Interviewer: What chemical problem does this site pose for a binder?

Designer: The target is an HPt domain-containing protein from Vibrio, and the site is a helical surface where leucine, valine and methionine lie beside charged and polar residues. A binder has to cover the greasy parts while accommodating their polar neighbors. Every structure and binding outcome here is a computational estimate, and none has been measured.

Interviewer: The target sequence is: MDEFNLLQNDKIVSLSAQVGEEMMSALLDLFKQELQQYIGQVESIDINSQTREQIARTCHAIKGSAPSFGAILLTEKAAEMDGFYKQQRFSEFDQQCAGLLSILRRTVYKLEQLQQQLR

The starting design, a 93-residue minibinder and our first lead, is: MSSSEEKERRRRLRRKLEKKLEEIEESIEKGEKIDIDLFEELLDLVGEYNPPIYNLLRNRFDALKEDEGREEDYEDDLEYLRRMMKVIVEHSQ

Co-folded model of the target and the binder:
Amino acid sequence: MDEFNLLQNDKIVSLSAQVGEEMMSALLDLFKQELQQYIGQVESIDINSQTREQIARTCHAIKGSAPSFGAILLTEKAAEMDGFYKQQRFSEFDQQCAGLLSILRRTVYKLEQLQQQLR
Amino acid sequence: MSSSEEKERRRRLRRKLEKKLEEIEESIEKGEKIDIDLFEELLDLVGEYNPPIYNLLRNRFDALKEDEGREEDYEDDLEYLRRMMKVIVEHSQ
Repeated sequence: MDEFNLLQNDKIVSLSAQVGEEMMSALLDLFKQELQQYIGQVESIDINSQTREQIARTCHAIKGSAPSFGAILLTEKAAEMDGFYKQQRFSEFDQQCAGLLSILRRTVYKLEQLQQQLR
Repeated sequence: MSSSEEKERRRRLRRKLEKKLEEIEESIEKGEKIDIDLFEELLDLVGEYNPPIYNLLRNRFDALKEDEGREEDYEDDLEYLRRMMKVIVEHSQ
């Protein structure tokens, strides 16, 4: 159940059929690179007002990119954290950072598995 | 329109898109502000060039505009979109 919500393969397959396998592979690489950058930002951070703002910008970016790739858990976590930040519920925001990092890492791993299957 | 004329139209559009994307990359590297309305026009042209990809581009761009008109806050998102559009143009036939 969690694996399906990490990355919905049917959305990836549908997009690949529409744009072609070579373009899809390049777009998946770009998405993976984006997530790896976010992992680096989140895992190295001591949370304060400036770093909280950076993570919130990252959550907003994820809301924009992740749905198209079927990354449901990542989308939901980012939306929840974006909401906490906008409501100034910073304790609740901070409590979700470890969960965000976990979902980011799991999503990258799933993307790598999917790319091997598409070969 | 002949097959040869259509191929030439597509080649001219592709070169125009590549040039505009390079200009945006240079502006970002220089720290110059990007005109978001002109960026949207470019995004629409890329979507016309490869219609199946338009929704992917549009969804990311619309999320960017939801944060208001602080173009300075957009720079990382615009660079990501530029890279996506470059991939799309390079892999489109």

Each mutant changes the current lead. Would you rate N50P with L56Y as positive, negative or null for predicted affinity?

Designer: Strongly negative, by prediction. The binder's loop residue Asn50 only grazes target Met23, while Leu56, in helix 3, rests against target Ser68. The mutant has no reliable docked structure. Tyrosine may be too bulky, or proline may distort the loop.

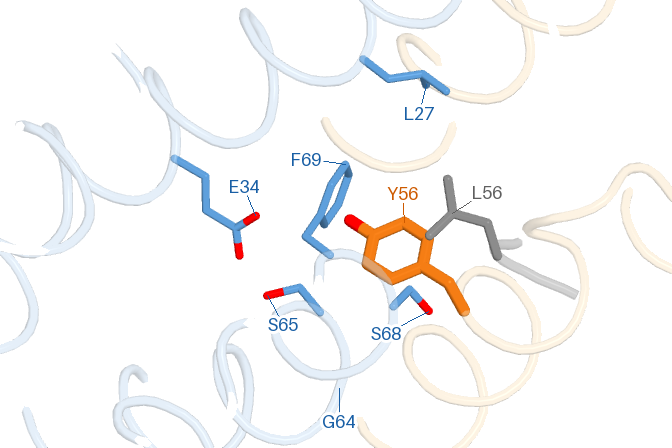
L56Y near target Gly64, Ser65, Ser68 and Phe69, with the old side chain gray, the new one orange and target residues blue. In every panel, a dashed line is a polar contact in that particular model; some don't hold up in repeat predictions, and the text doesn't count them.

Interviewer: In what direction, if any, would I53V with L56Y move predicted binding?

Designer: Sharply downward, in the model. Binder Ile53, in helix 3, touches target Val19, and valine would shorten its reach. Again no dependable complex emerges. Tyrosine at 56 is the shared suspect, though neither mutant isolates it.

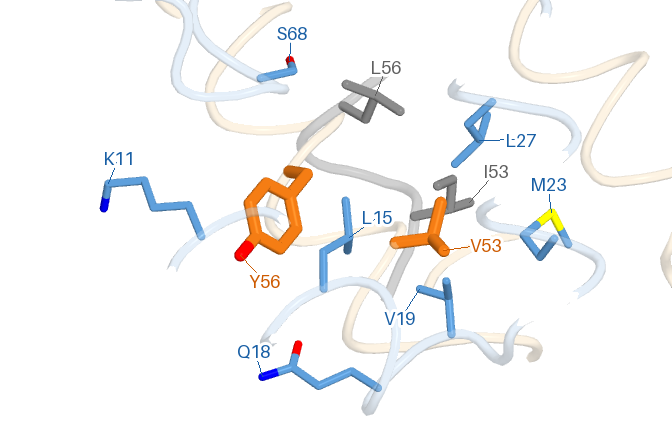
L56Y and I53V with target Leu15, Val19, Met23 and Ser68.

Interviewer: What does R60Q do to binding?

Designer: Nothing notable; predicted binding holds steady. Binder Arg60, in helix 3, forms a salt bridge with target Glu34 and lies against Gly64 and Ser65. Glutamine instead hydrogen-bonds to target Ser68. Binder Tyr80 gains contact with target Ser65 but loses its hydrogen bond to Glu34, and binder Asp73 loses its salt bridge to target Arg57. The new contacts may offset the losses. The lead stays.

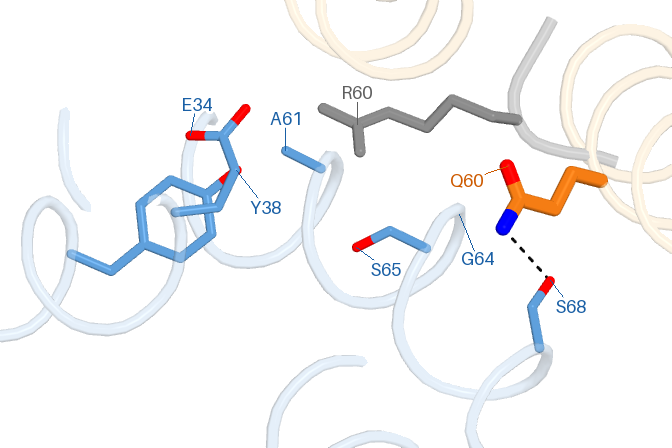
R60Q with target Glu34, Gly64, Ser65 and Ser68.

Interviewer: Relative to the current lead, would E66D be expected to raise or lower binding?

Designer: Lower it, most likely. Binder Glu66, in helix 3, just brushes target His60, and the shorter aspartate makes no lasting contact. The binder's salt bridges to target Glu34 and Arg57 go, as does its hydrogen bond to Gln33. Aspartate favors helices less, which might explain such distant effects.

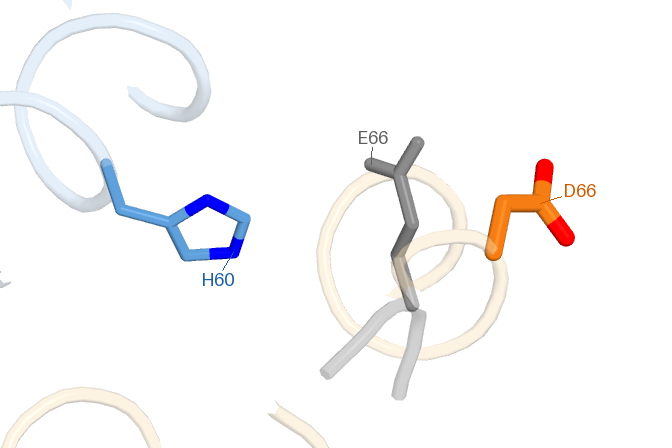
E66D beside target His60.

Interviewer: How would you rate R60S with Y80E?

Designer: Negative, most likely. Binder Tyr80, in helix 4, covers target Leu30 and Glu34 and hydrogen-bonds to the latter. Glutamate puts like charge beside Glu34 just as the arginine's salt bridge is removed. The binder shifts, with its Ser60 hydrogen-bonding to target Ser68 and the Gly64 backbone, and its Asp67 pairing with target Lys63. I suspect repulsion outweighs those gains.

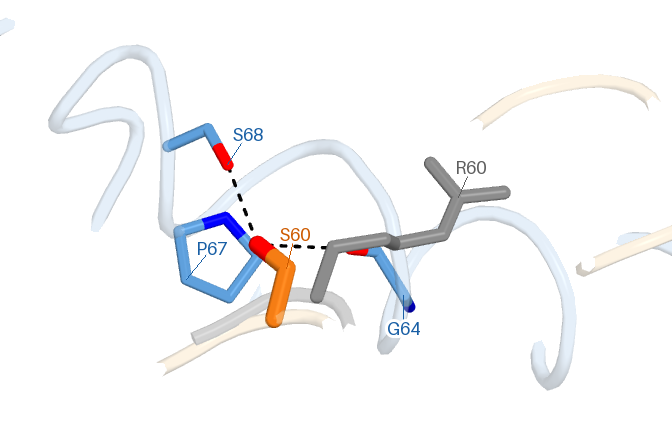
R60S with target Gly64, Pro67 and Ser68, the old binder overlaid on the new pose.

Interviewer: Which way would Y80F with V87H move binding?

Designer: Steeply downward, in the prediction. Phenylalanine lacks the hydroxyl that bonds to target Glu34. Histidine puts a polar ring where binder Val87, in helix 4, meets target Ala26 and Leu27. Either could hurt, and there is no trustworthy binding geometry to inspect.

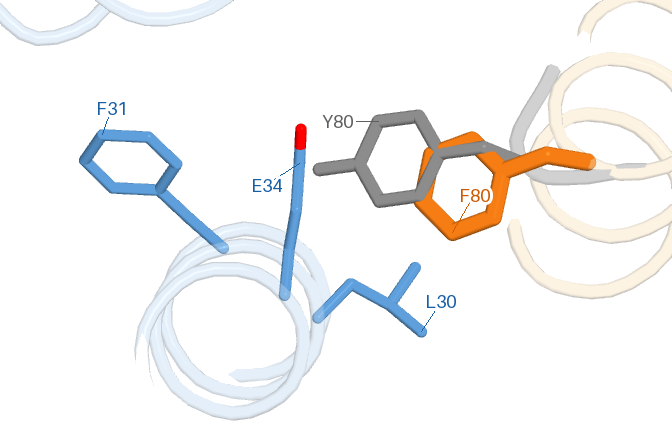
Y80F with target Leu30, Phe31 and Glu34.

Interviewer: What do R60Y and R83Q do together?

Designer: They weaken predicted binding. Binder Tyr60 still lies against target Gly64 and Ser65 but cannot form the salt bridge. In helix 4, binder Gln83 keeps the arginine's contact with target Leu30 but not its hydrogen bond to Gln33. Binder Tyr80 also loses its bond to target Glu34. These polar losses, with nothing in return, may add up.

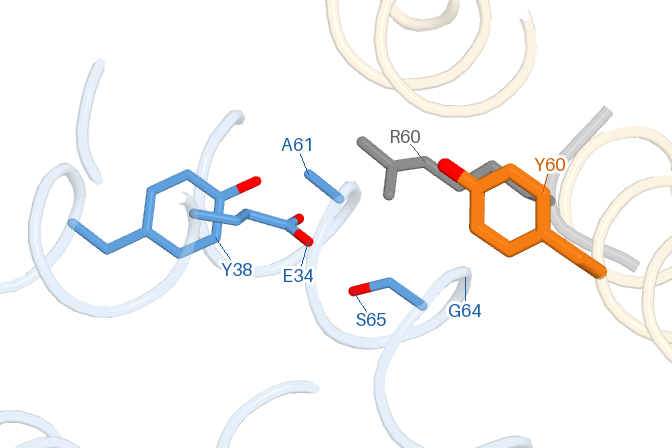
R60Y with target Glu34, Gly64 and Ser65.

Interviewer: Is Y80R with V87I predicted to raise or lower binding?

Designer: Raise it, most likely. Binder Arg80 gives up the tyrosine's contact with target Leu30 and hydrogen bond to Glu34, but lies along Glu34 and Tyr38 and hydrogen-bonds to Tyr38. Binder Ile87 keeps target Ala26 and Leu27 and also reaches Leu30, which binder Met84 leaves. Positive charge near an acid and extra carbon on a greasy patch both make sense, so they share the credit. This becomes the current lead.

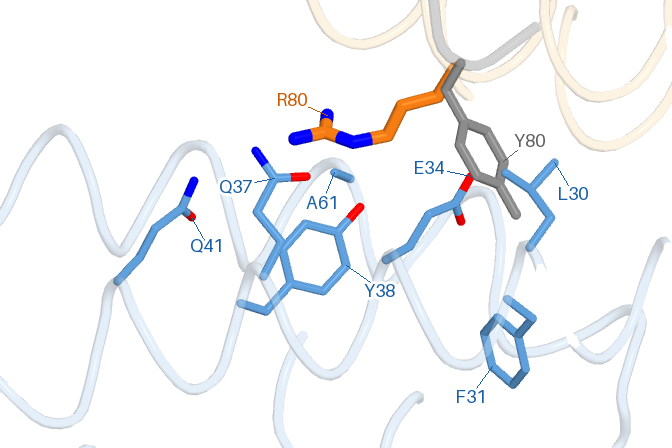
Y80R with target Leu30, Glu34, Gln37 and Tyr38.

Interviewer: Positive, negative or null for L64H with R83Y?

Designer: Very negative, as modelled. Binder Leu64, in helix 3, skims target His60, and binder Arg83 rests on target Leu30. The rigid replacement rings may fit poorly, but without a credible complex I cannot say which matters.

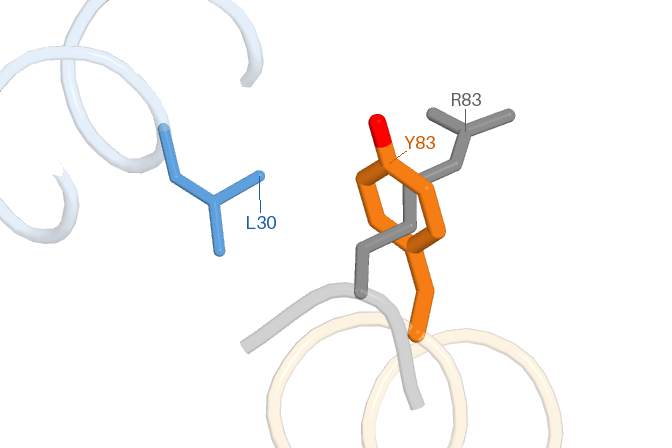
R83Y beside target Leu30.

Interviewer: In what direction would M84I move binding?

Designer: Far downward, by prediction. In this lead, binder Met84 reaches from helix 4 to target Phe69. Isoleucine loses that contact and only grazes target Leu27 and Leu30. It is just as greasy, but branches near the backbone, so length and flexibility seem to matter.

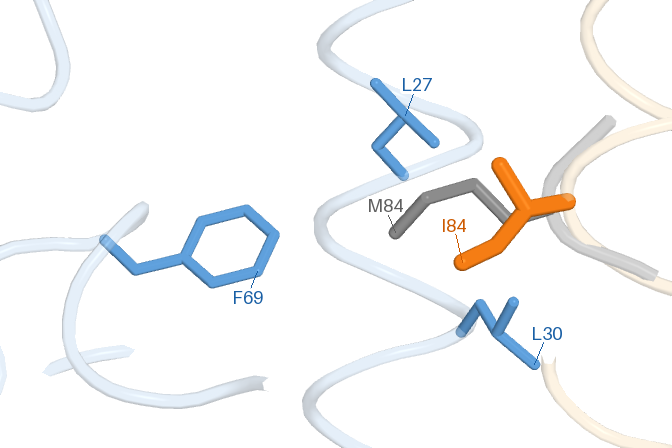
M84I with target Leu27, Leu30 and Phe69.

Interviewer: What does I53M do?

Designer: It strengthens predicted binding. Binder Ile53 here makes only glancing contact with target Val19, Met23 and Leu27. Methionine settles against all of them and Leu15, and binder Met84 gains contact with target Leu27. A longer, flexible chain apparently fills this hydrophobic patch better. The change is carried forward.

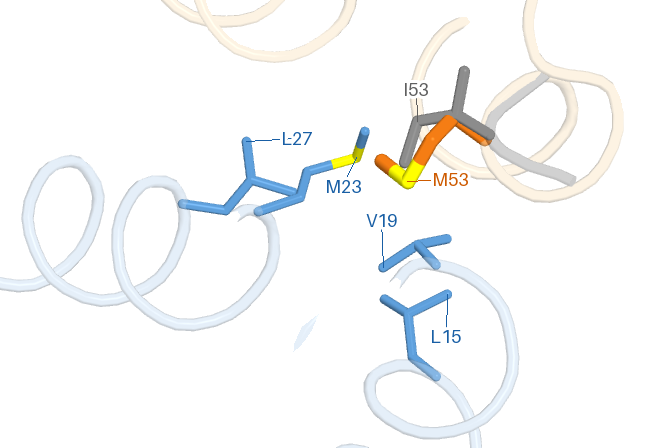
I53M with target Leu15, Val19, Met23 and Leu27.

Interviewer: Against that lead, would P52I with D73M be expected to raise or lower binding?

Designer: Raise it, the model suggests. Binder Pro52, in helix 3, touches target Val19, whereas isoleucine lies against Gln18. In the binder's loop, Met73 gives up the aspartate's salt bridge with target Arg57 and finds no stable partner, but neighboring Tyr74 moves against Arg57. Binder Arg80 adds a hydrogen bond to target Gln37, while Met84 leaves target Leu27. The benefit may be indirect, and both changes join the lead.

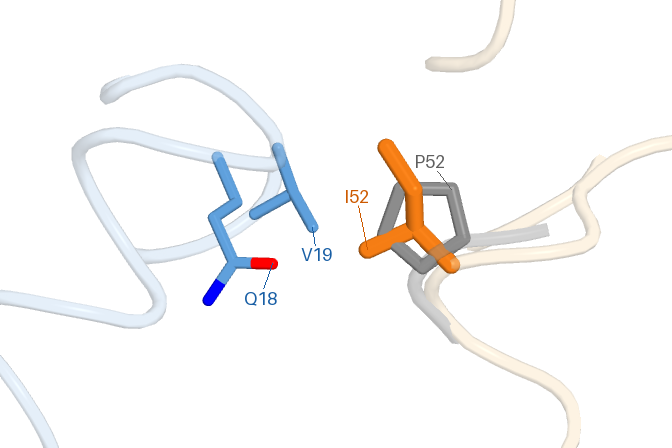
P52I with target Gln18 and Val19.

Interviewer: How would you rate H91Y?

Designer: Null, most likely. Binder His91, in helix 4, lies against target Glu22 and Met23. Tyrosine does the same and adds Ala26. Either ring seems to cover this spot adequately, so histidine stays.

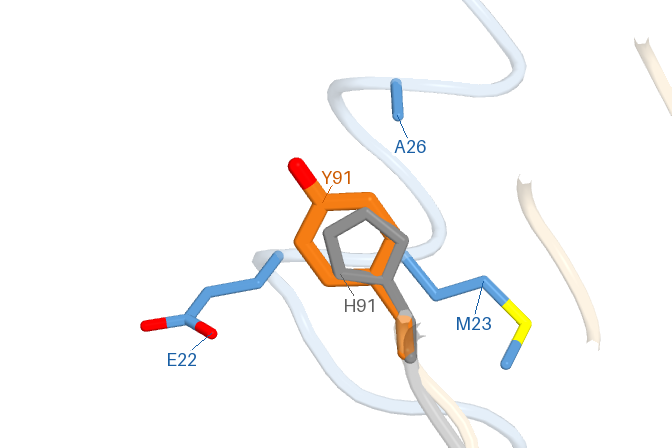
H91Y with target Glu22, Met23 and Ala26.

Interviewer: Where would A63H with M84Y move binding?

Designer: Downward, as computed. Both replace light contacts with firmer ones: binder His63, in helix 3, against target His60, and binder Tyr84 against target Leu27 and Leu30. Binder Arg80 even gains a salt bridge to target Glu34. But binder Met53 loses target Val19, binder Arg60 loses target Gly64, and binder Asp67 loses its salt bridge to target Lys86. The added bulk may unseat other contacts.

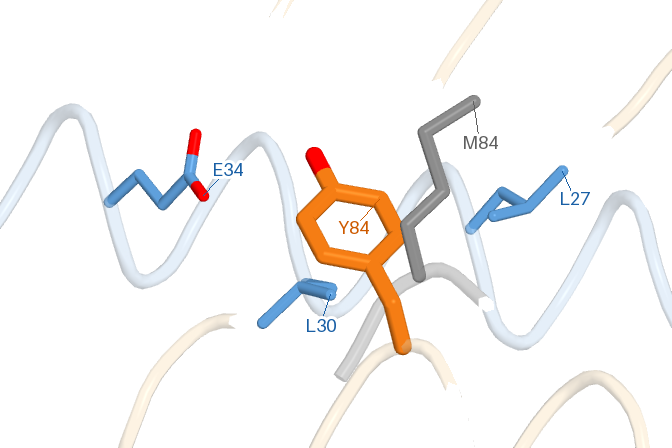
M84Y with target Leu27, Leu30 and Glu34.

Interviewer: What does R70D do to binding?

Designer: It greatly weakens predicted binding. The binder's loop residue Arg70 has no persistent target contact, and aspartate gains a salt bridge with target Arg57. However, binder Tyr74 loses Arg57, and the binder's contact with target Gly64 and salt bridge to Lys86 both go. The new pair may pull the loop out of a better arrangement.

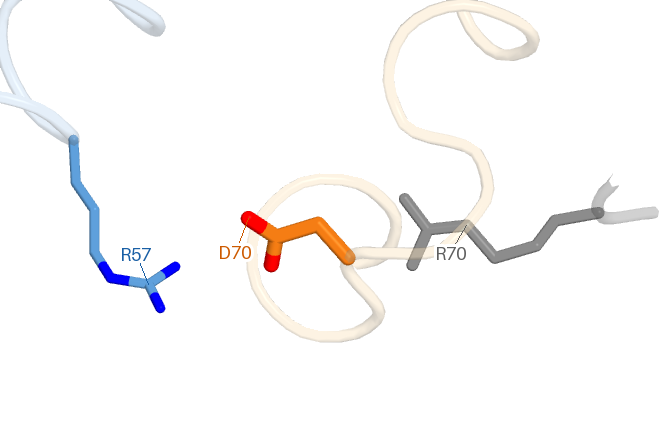
R70D with target Arg57, the old binder overlaid on the new pose.

Interviewer: Is L56M with A63H predicted to raise or lower binding?

Designer: Neither; it would likely be unchanged. Binder Met56 keeps target Ser68 and adds Phe69. Where alanine only skims the surface, binder His63 contacts target His60, Lys63 and Gly64, with hydrogen bonds to His60 and the Gly64 backbone. Meanwhile binder Ile52 loses target Gln18 and binder Arg60 loses Gly64, so the trade may be even. Since histidine is tolerated here, tyrosine at 84 looks the likelier problem in the earlier pair. The lead stands.

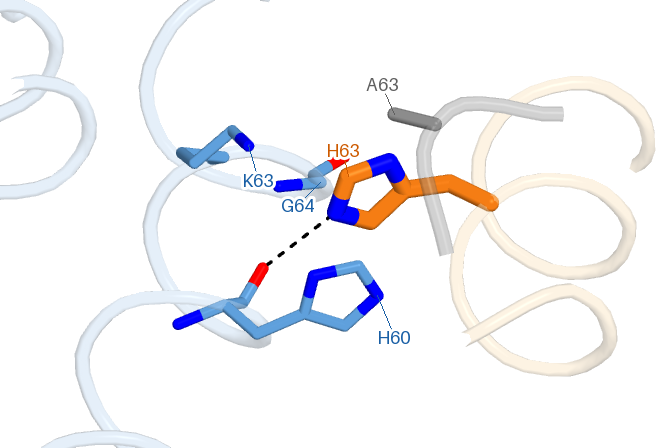
A63H with target His60, Lys63 and Gly64.

Interviewer: How does I52Y with L56I rate?

Designer: Null, by prediction. Binder Tyr52 merely brushes target Gln18 and Val19, loosening the isoleucine's hold on Gln18. Binder Ile56 keeps target Ser68 and adds Leu15, and binder Met84 regains target Leu27. These may cancel, and neither change is kept.

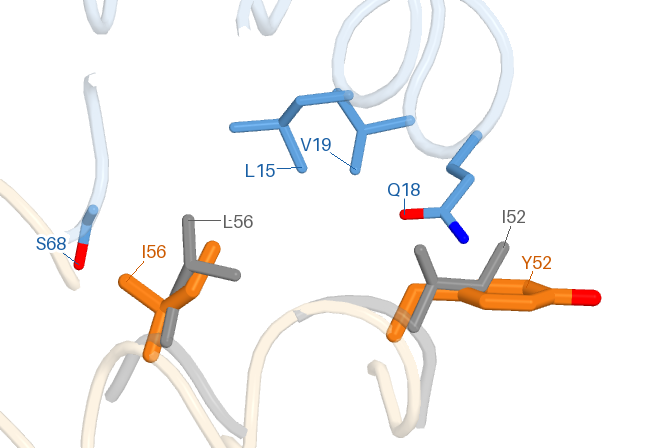
L56I and I52Y with target Leu15, Gln18, Val19 and Ser68.

Interviewer: In what direction would L64M move predicted binding?

Designer: Downward, most likely. Binder Leu64 now sits against target His60 and Gly64, while methionine hardly reaches His60. Binder Met84 gains target Leu27, apparently too little to compensate. Leucine's branched tip seems to suit this surface better, and it stays.

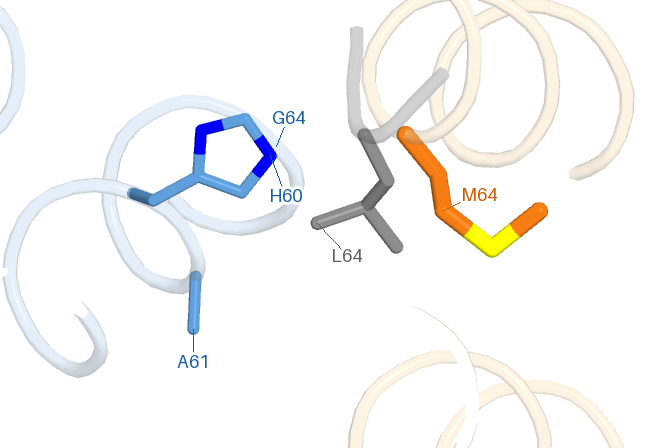
L64M with target His60, Ala61 and Gly64.

Interviewer: Which design comes out best overall?

Designer: The one carrying P52I, I53M, D73M, Y80R and V87I. It has a confidently modelled interface and is predicted to bind far better than the start. Its sequence is: MSSSEEKERRRRLRRKLEKKLEEIEESIEKGEKIDIDLFEELLDLVGEYNPIMYNLLRNRFDALKEDEGREEMYEDDLERLRRMMKIIVEHSQ

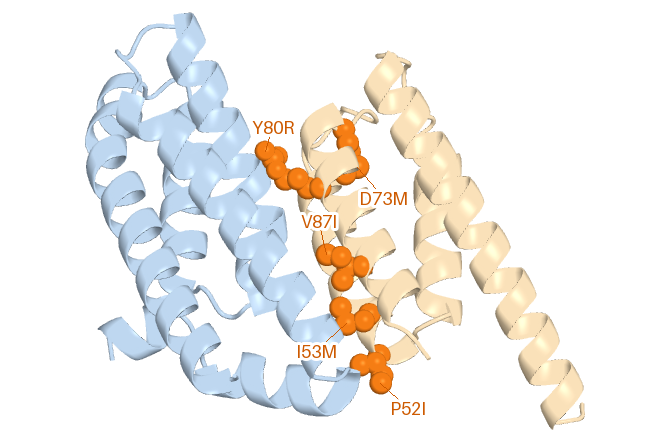
The final complex, with the target pale blue, the binder pale orange and the side chains that differ from the start as orange spheres.

Interviewer: What does this target want from a binder?

Designer: The predictions favor well-fitted hydrophobic side chains on its greasy patch: methionine at binder position 53 for target Val19, Met23 and Leu27, and isoleucine at 87 for Ala26, Leu27 and Leu30, though the latter arrives together with Arg80. They favor keeping binder Met84, and binder Leu64 against target His60 and Gly64. Binder position 56, by target Ser68, accepts leucine, isoleucine or methionine, and 91 accepts either ring tried.

On the polar side, they favor long hydrogen-bond donors: binder Arg80 by target Glu34, Gln37 and Tyr38, binder Arg83 by target Gln33, and arginine or glutamine at binder position 60. In the best design, binder Ile52 meets target Gln18, and the loop sets Tyr74 against target Arg57 and Asp67 by target Lys86.

They argue against isoleucine at 84, methionine at 64 and aspartate at 66 or 70. From paired changes, they also cast doubt on an acid facing target Glu34 and on rings at binder positions 56, 83, 84 and 87. A new contact is worth judging by what it displaces.